# Design review: a minibinder against 6,7-dimethyl-8-ribityllumazine synthase

The surface covered here has two characters. One is greasy: the target's L101, L105, A112, M143 and L150, with the exposed edge of its V111–T117 strand. The other is charged: E138, E145 and E154 lie on helices, as do R127 and K135. The target, 6,7-dimethyl-8-ribityllumazine synthase, acts late in riboflavin biosynthesis.

Target sequence: MQRIEATLLAHDLKFALVSTRWNHLIVDRLVEGAELAFVQHGGKTENLDHFLVPGSYEVPLVARRLAETGRYDAVVCLGAVIKGDTDHYDFVAGGAANGILNTSLHTGVPVAFGVLTTDTVEQALNRAGIKAGNKGGEAVLAMIETANLLKQIER

The binder is a 64-residue minibinder. Its first helix lies against the target's C-terminal helices, and its third strand pairs with the target's edge strand through backbone hydrogen bonds.

Starting design: SVEEKIEKQAKAIVDIVKKHFLKDDDYEDIEMSYEIYKKKGKYYLKIVIKEKYAKSEFFFRLKP

Predicted complex (target, then binder):
């Protein structure tokens, strides 16, 4: 009888990070948390590629192309929307989600989408590693374990 | 059955995602939902986590 367990070890994983230039002060902190989580769990920095896109409209297209390369075990997308931003509706609306869904339908590469949606910059920074954890890191941890689970199910 | 295998996979993935996002009990406004759906003979999972100041979405293909 074989026991199948997901692990939280990233040493054999290759991830793509996709982040937005929009609100980069905040989003860069999410990327830092994501990299830290990956490395702290045995990930190699050369296996973590970072792709910077202008805004939320570009994220689904880039995520799909990265998934289609066959190079990555997961794609993690990170962004932030502050009250009053012009991208607020589009990022939280189904459009970006539908694009990522189409990517999952065709490639089988898991995709995570983590977006801060706050009223103020201070609220966003508190969730980007200042006080209340880092949503970039949390997304990477979830994807390390789920990517490893999916690999074990295949065999 | 295929449906049982798919639901087992989906539940395992949901539990993992839940574990990493529900660590901090300070986030009392967390809503989590998921949907399993079939398209062209293939199975997919979408997980949505809504928090007061964040939204996270996860997308997977499941294997029968």
């Amino acid at each position: 009888m074989q026991r199948i367990e997901a692990t939280l070890l990233a040493h054999d994983l290759k991830f793509a990070l996709v982040s937005t230039r929009w609100n980069h002060l905040i989003v860069d902190r999410l990327v830092e948390g994501a990299e830290l989580a990956f490395v702290q769990h045995g990930g190699k920095t050369e296996n973590l590629d970072h792709f910077l896109v202008p805004g939320s409209y570009e994220v689904p297209l880039v995520a799909r192309r990265l998934a289609e390369t066959g190079r990555y075990d997961a794609v993690v997308c990170l962004g932030a929307v502050i009250k009053g931003d012009t991208d607020h509706y589009d990022f939280v609306a189904g459009g970006a989600a539908n694009g990522i869904l189409n990517t999952s339908l065709h490639t089988g590469v898991p995709v995570a989408f983590g977006v801060l949606t706050t009223d103020t910059v201070e609220q966003a920074l508190n969730r980007a590693g200042i006080k209340a954890g880092n949503k970039g890191g949390e997304a990477v941890l979830a994807m390390i374990e789920t990517a490893n689970l999916l690999k074990q199910i295949e065999r | 059955s295929v449906e049982e295998k798919i639901e087992k996979q989906a539940k395992a993935i949901v539990d993992i995602v839940k574990k990493h996002f529900l660590k901090d009990d300070d986030y009392e406004d967390i809503e989590m939902s998921y949907e399993i759906y079939k398209k062209k003979g293939k199975y997919y999972l979408k997980i949505v986590i809504k928090e007061k100041y964040a939204k996270s979405e996860f997308f997977f293909r499941l294997k029968p």

Structures and outcomes alike are computed, not measured: each effect reflects how a structure prediction model rated the interface. Each trial is compared with the working design, the best found up to that point.

## Trial 1: E51->R + F59->M + R61->K + K63->R

With E51->R, F59->M, R61->K and K63->R in place, predicted affinity was lower, and the working design stayed as it was. E51, on strand 2, had formed a salt bridge with the target's K135; R51 put a second positive charge there, a likely source of repulsion. M59 touched L101 and L105 but left I100. K61 stayed near G108, and R63 kept the salt bridge to E154.

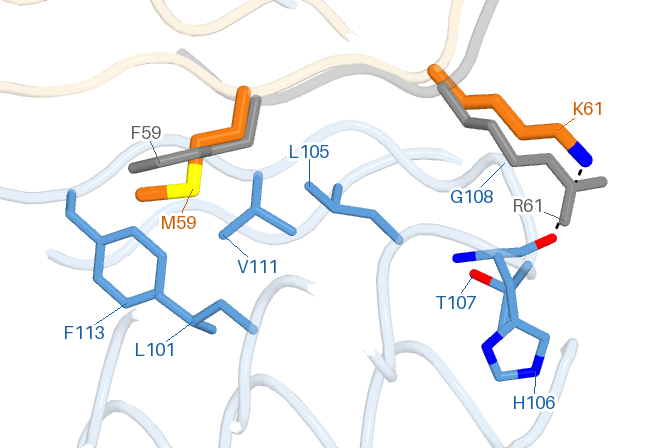
F59->M and R61->K near target residues L101, L105, H106 and G108, with the old side chains gray, the new ones orange and the target blue. These views use one predicted model apiece and draw its polar contacts as dashes; the discussion ignores those that don't recur across predictions.

## Trial 2: Y53->S + F59->L + F60->I

The replacements Y53->S, F59->L and F60->I together gave an expected weaker binder, so none was kept. In the loop before strand 3, Y53 had reached the target's T118, Q123 and R127; S53 touched only T118. L59 held on to I100 and L101, while I60 lost M143 and gained L150. The smaller side chains probably covered less of the surface.

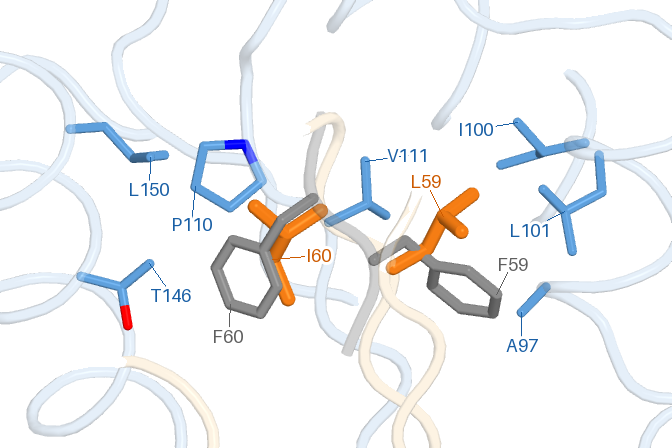
F59->L and F60->I near target residues I100, L101, P110, T146 and L150.

## Trial 3: Y53->N + A54->M + F59->L + F60->R

Y53->N, A54->M, F59->L and F60->R were tried as a set, and predicted affinity was much lower; the working design was unchanged. The model did not settle on a binding arrangement, so there are no new contacts to compare. F60 had sat against the target's P110, M143 and T146, and a charged arginine is probably a poor substitute there, though the set does not isolate it.

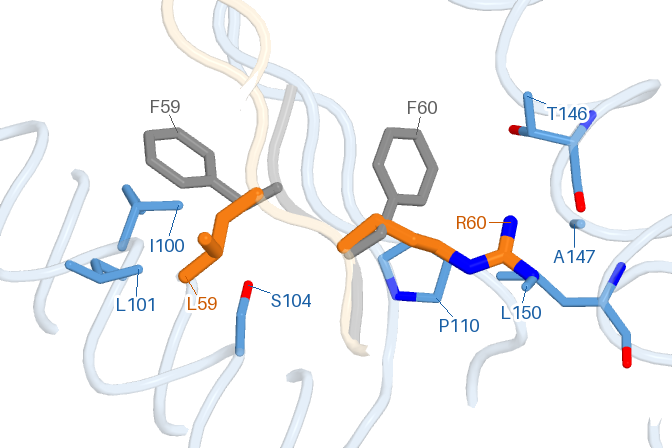
F60->R and F59->L, laid onto the earlier design's pose, near target residues I100, L101, P110, T146 and L150.

## Trial 4: H20->N + Y44->F + K55->E + S56->D

This trial combined H20->N, Y44->F, K55->E and S56->D, and the result was expected to be a far weaker binder. Nothing was carried forward. Helix residue H20 had covered the target's L8, L141 and A142 and hydrogen-bonded to E145; on strand 2, the Y44 side chain had bonded to the backbone of L105. Phenylalanine cannot make that second bond. No reliable arrangement emerged, so the share of each replacement is unknown.

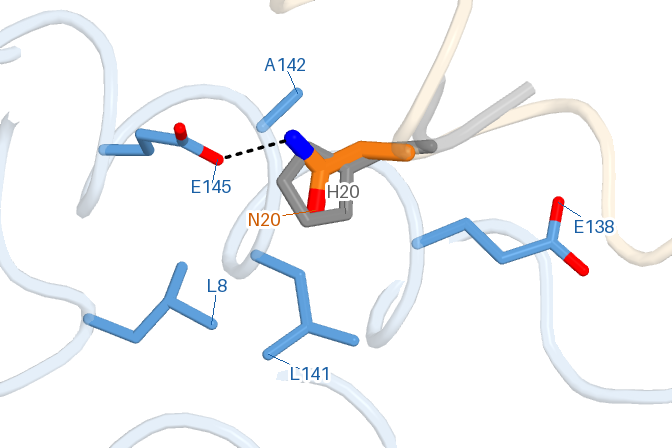
H20->N near target residues L8, L141, A142 and E145.

## Trial 5: H20->K + K46->L + S56->P

For H20->K, K46->L and S56->P, predicted affinity was again much lower, and the working design stood. K46 had only grazed the target's A97, and S56 had lain lightly against F113 and G114. Proline lacks a backbone N–H and often disturbs strands, so S56->P is a plausible contributor. With no dependable pose, that remains a guess.

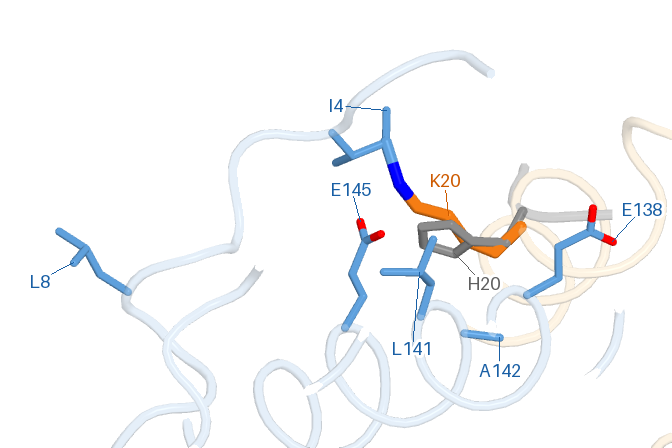
H20->K near target residues L8, L141, A142 and E145.

## Trial 6: A54->V + S56->R + R61->M

A54->V, S56->R and R61->M made for an expected binder far weaker than the working design, which was retained. A54, on strand 3, had rested on the target's L116 while its backbone bonded to T117. Valine is bulkier and may have crowded this close pairing. The prediction gave no trustworthy position for any of the three, so their effects cannot be separated.

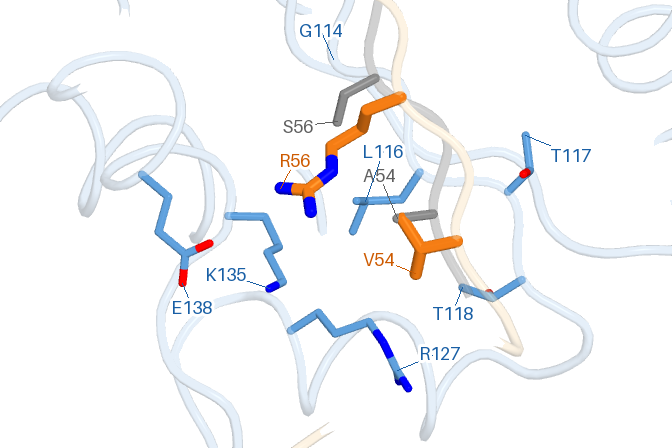
A54->V and S56->R near target residues G114, L116 and T117.

## Trial 7: F59->I + F60->Y + R61->L

Replacing F59->I, F60->Y and R61->L lowered predicted affinity, and the working design did not change. I59 kept L101 but lost I100, probably because it is smaller than phenylalanine. Y60 held all of F60's neighbors, added L150 and hydrogen-bonded to T146, yet the set still fared worse. L61 remained against G108.

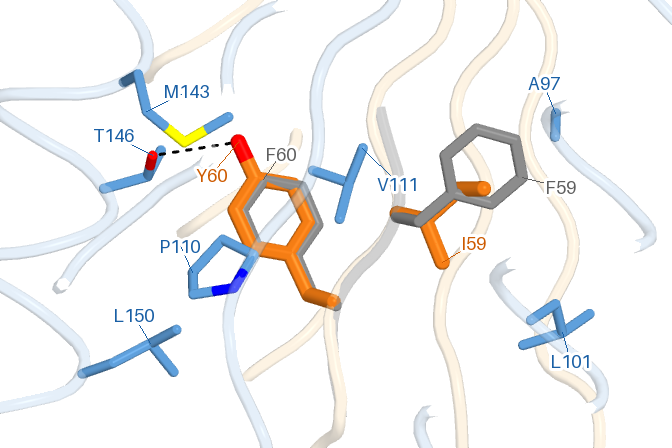
F59->I and F60->Y near target residues L101, P110, M143, T146 and L150.

## Trial 8: K19->E + E57->S + F60->M

K19->E, E57->S and F60->M were expected to bind more weakly as a set, and all three were dropped. On the helix, K19 had formed a salt bridge with the target's E145; E19 lost it, and its negative charge was probably unwelcome near that glutamate. M60 no longer reached M143. S57 preserved the backbone pairing with F113.

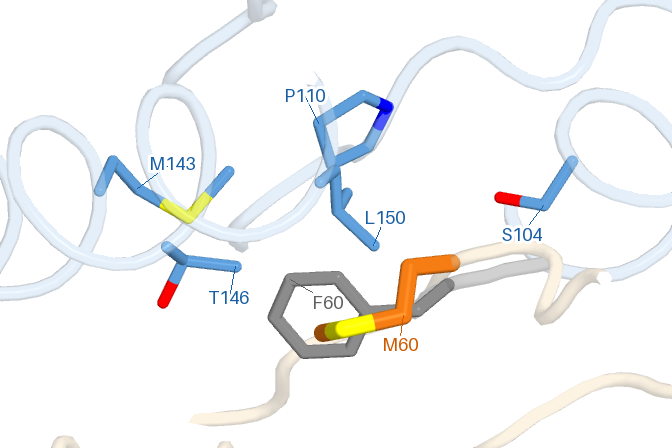
F60->M near target residues P110, M143 and T146.

## Trial 9: F21->Y + Y44->L + K55->I

Predicted affinity was higher with F21->Y, Y44->L and K55->I, and all three entered the working design. The Y21 side chain hydrogen-bonded to the backbone of the target's A139. L44 gave up the bond to L105's backbone but added L101 to its contacts. I55 traded a bond to V92's backbone for contact with T117. Nonpolar side chains probably suit these two strand positions, though the gain belongs to the set.

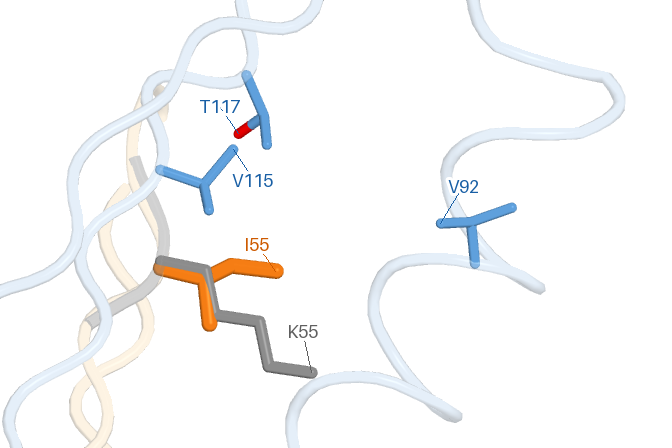
K55->I near target residues V92, V115 and T117.

## Trial 10: Y53->D + A54->S + E57->F

With Y53->D, A54->S and E57->F, predicted affinity was about the same, so the working design stayed put. D53 exchanged Y53's contact with the target's Q123 for a salt bridge to R127, a natural match of charges. S54 kept the contacts of A54, and F57 now touched A97 and F113. Elsewhere, the binder's K23 lost its salt bridge to E138, which may have offset the gains.

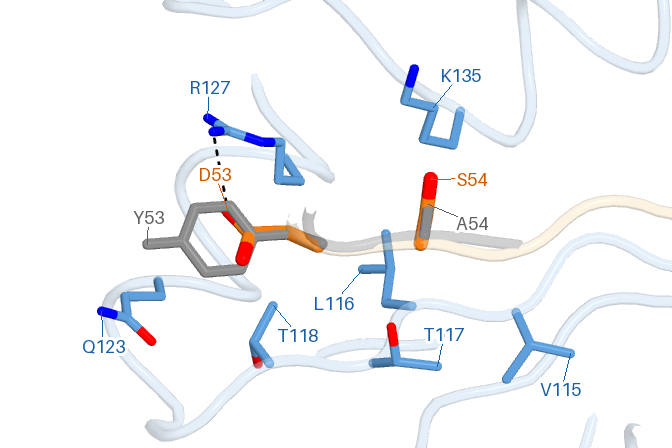
Y53->D and A54->S near target residues L116, T117, T118, Q123 and R127.

## Trial 11: A12->E + K46->L + F58->Y

A12->E, K46->L and F58->Y yielded an expected weaker binder, and none was adopted. Y58 touched the same target residues as F58: A112, A142 and M143. E12 stayed at the margin of L149, and L46 had no lasting contact. The losses came elsewhere, as Y21 let go of E138 and A139. The contacts do not show which replacement was responsible.

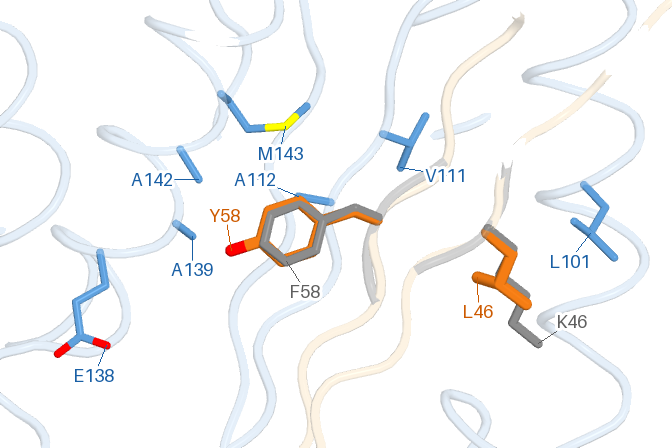
F58->Y and K46->L near target residues A112, A142 and M143.

## Trial 12: H20->R + A54->S + E57->F

H20->R, A54->S and E57->F produced an expected stronger binder, and the working design took on all three. R20 formed a salt bridge with the target's E145 and stayed on L141 and A142, though it left L8. S54 and F57 made the same contacts as in trial 10, where they came with Y53->D and brought no clear change. That comparison points toward H20->R, whose positive charge suits E145, without isolating it.

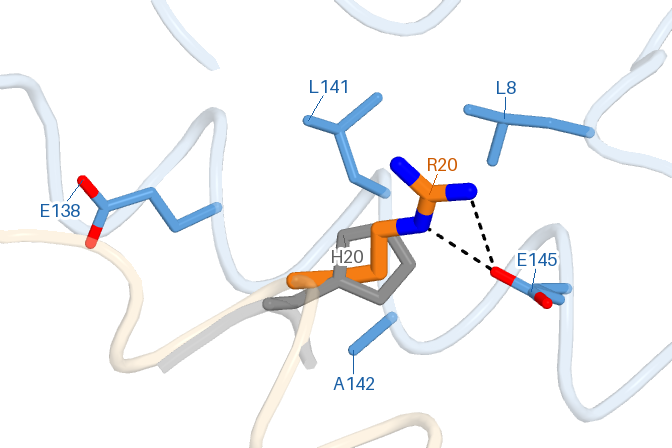
H20->R near target residues L8, L141, A142 and E145.

## Trial 13: Y37->F + K50->E + Y53->D

Y37->F, K50->E and Y53->D came out with lower predicted affinity, and the working design was kept. F37 still touched the target's L101, E50 found no steady partner, and D53 again paired with R127. Meanwhile the binder's unchanged E51 came close to E138. Repulsion between those two negative charges may have contributed.

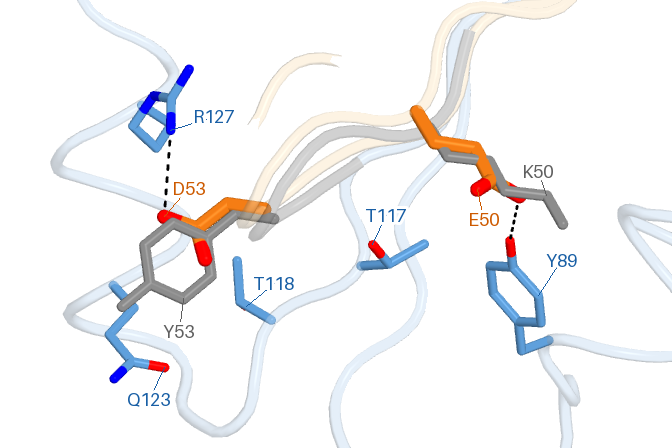
Y53->D and K50->E near target residues Y89, T117, T118, Q123 and R127.

## Trial 14: Y37->F + K50->E + E51->L + Y53->D

The same three replacements returned with E51->L added, and this time predicted affinity was higher; all four joined the working design. The one difference from trial 13 is E51->L, so in this company it made the change. L51 gave up the salt bridge to the target's K135 and only skirted R127 and K135. Its benefit probably came from removing a negative charge near E138. E50 now hydrogen-bonded to Y89, and K23 regained its salt bridge to E138.

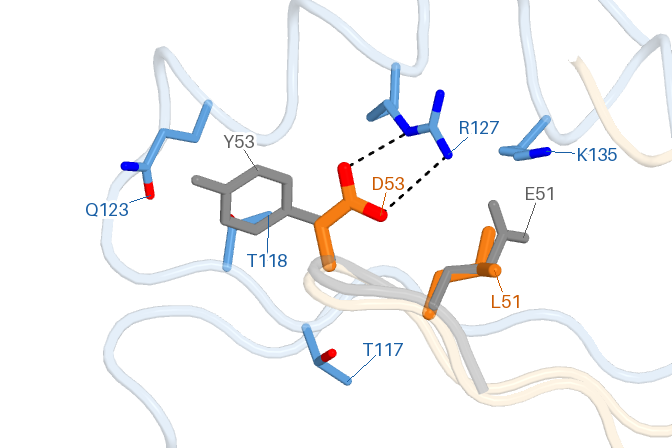
Y53->D and E51->L near target residues T117, R127 and K135.

## Trial 15: R20->H + Y21->F + S56->T

R20->H, Y21->F and S56->T lowered predicted affinity, leaving the working design intact. H20 covered the same target residues as R20, but a hydrogen bond to E145 replaced the salt bridge, probably a weaker tie. F21 kept all of Y21's contacts, and T56 sat against G114. The set does not show how much each mattered.

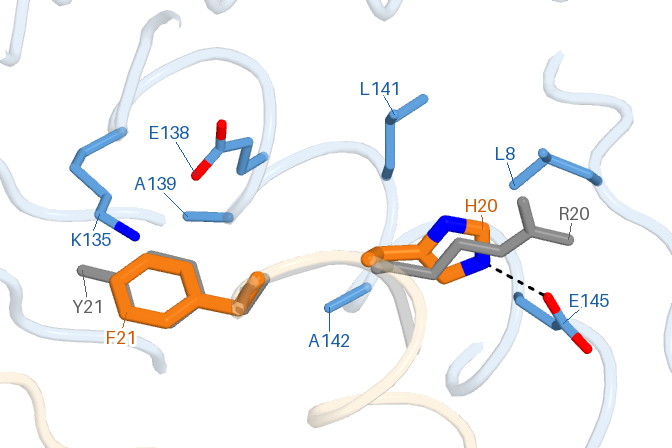
R20->H and Y21->F near target residues L8, K135, E138, A139 and E145.

## Trial 16: Y21->Q + E50->K + I55->V

The trio Y21->Q, E50->K and I55->V was expected to bind more weakly, and the working design held. Q21 hydrogen-bonded to the backbone of the target's E138 but lost the tyrosine's broad contact with K135, E138 and A139, probably for want of an aromatic ring. K50 lost the bond to Y89. V55 kept the contacts of I55.

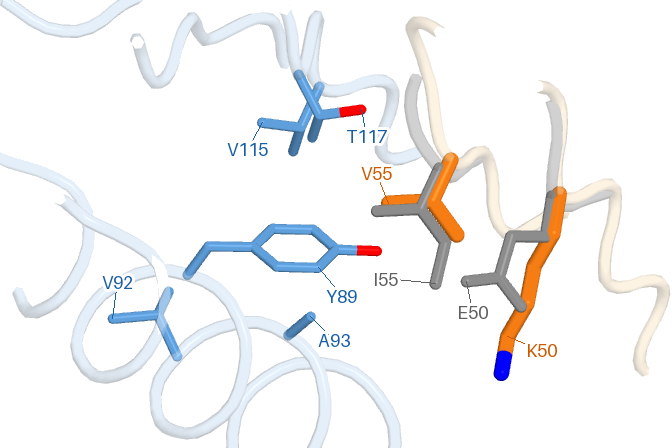
I55->V and E50->K near target residues Y89 and V115.

## Trial 17: K46->T + I55->M + F58->Y

K46->T, I55->M and F58->Y brought a large drop in predicted affinity, and none was kept. M55 lost the target's Y89, while T46 gained L101 and Y58 gained A142. R20 moved its salt bridge from E145 to E138 and left L8. Most of the interface survived, so the contacts do not explain the size of the drop.

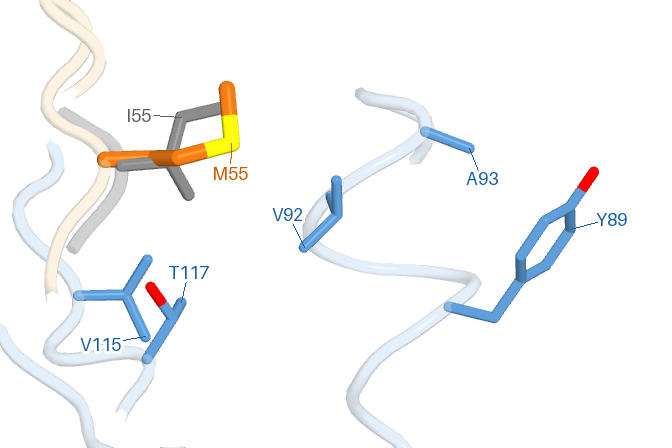
I55->M near target residues Y89 and V115.

## The design that came out on top

The design adopted in trial 14 remained the best, with predicted affinity far higher than that of the starting design.

Final design: SVEEKIEKQAKAIVDIVKKRYLKDDDYEDIEMSYEIFKKKGKYLLKIVIELKDSISFFFFRLKP

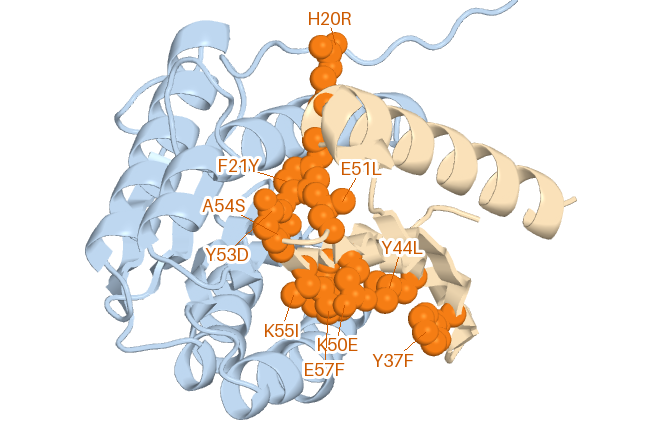
The whole final complex, with the target pale blue, the binder pale orange and the side chains that differ from the start shown as orange spheres.

## What this target wants from a binder

The predictions favor a nonpolar strand 3 against the target's edge strand. F58, F59 and F60 cover A112, L101, M143 and their neighbors, and every set that replaced one of them did worse, even when tyrosine kept or added contacts. Isoleucine is the best-supported choice at 55, and leucine at 44. Position 54 seems to need a small residue: serine was tolerated, while sets with valine or methionine fell far behind. Phenylalanine at 57 appeared in a stronger set and a neutral one.

On the helix, position 20 should cover L8, L141 and A142 and also engage E145. Arginine is favored, but a positive charge alone may not be enough, since the set with lysine did poorly. K19 is worth keeping near E145, and tyrosine is favored at 21.

At the charged rim, aspartate at 53 pairs with R127, but its sets ranged from weaker to stronger. The clearest single lesson is at 51, where leucine beat glutamate alongside F37, E50 and D53. Arginine there, facing K135, came in a weaker set.

The predictions advise against charge in the phenylalanine patch, negative charge near E138 or E145, and changes at S56 or R61, all of which came in weaker sets. Most of these lessons rest on grouped replacements, so testing them singly would be the most useful next step.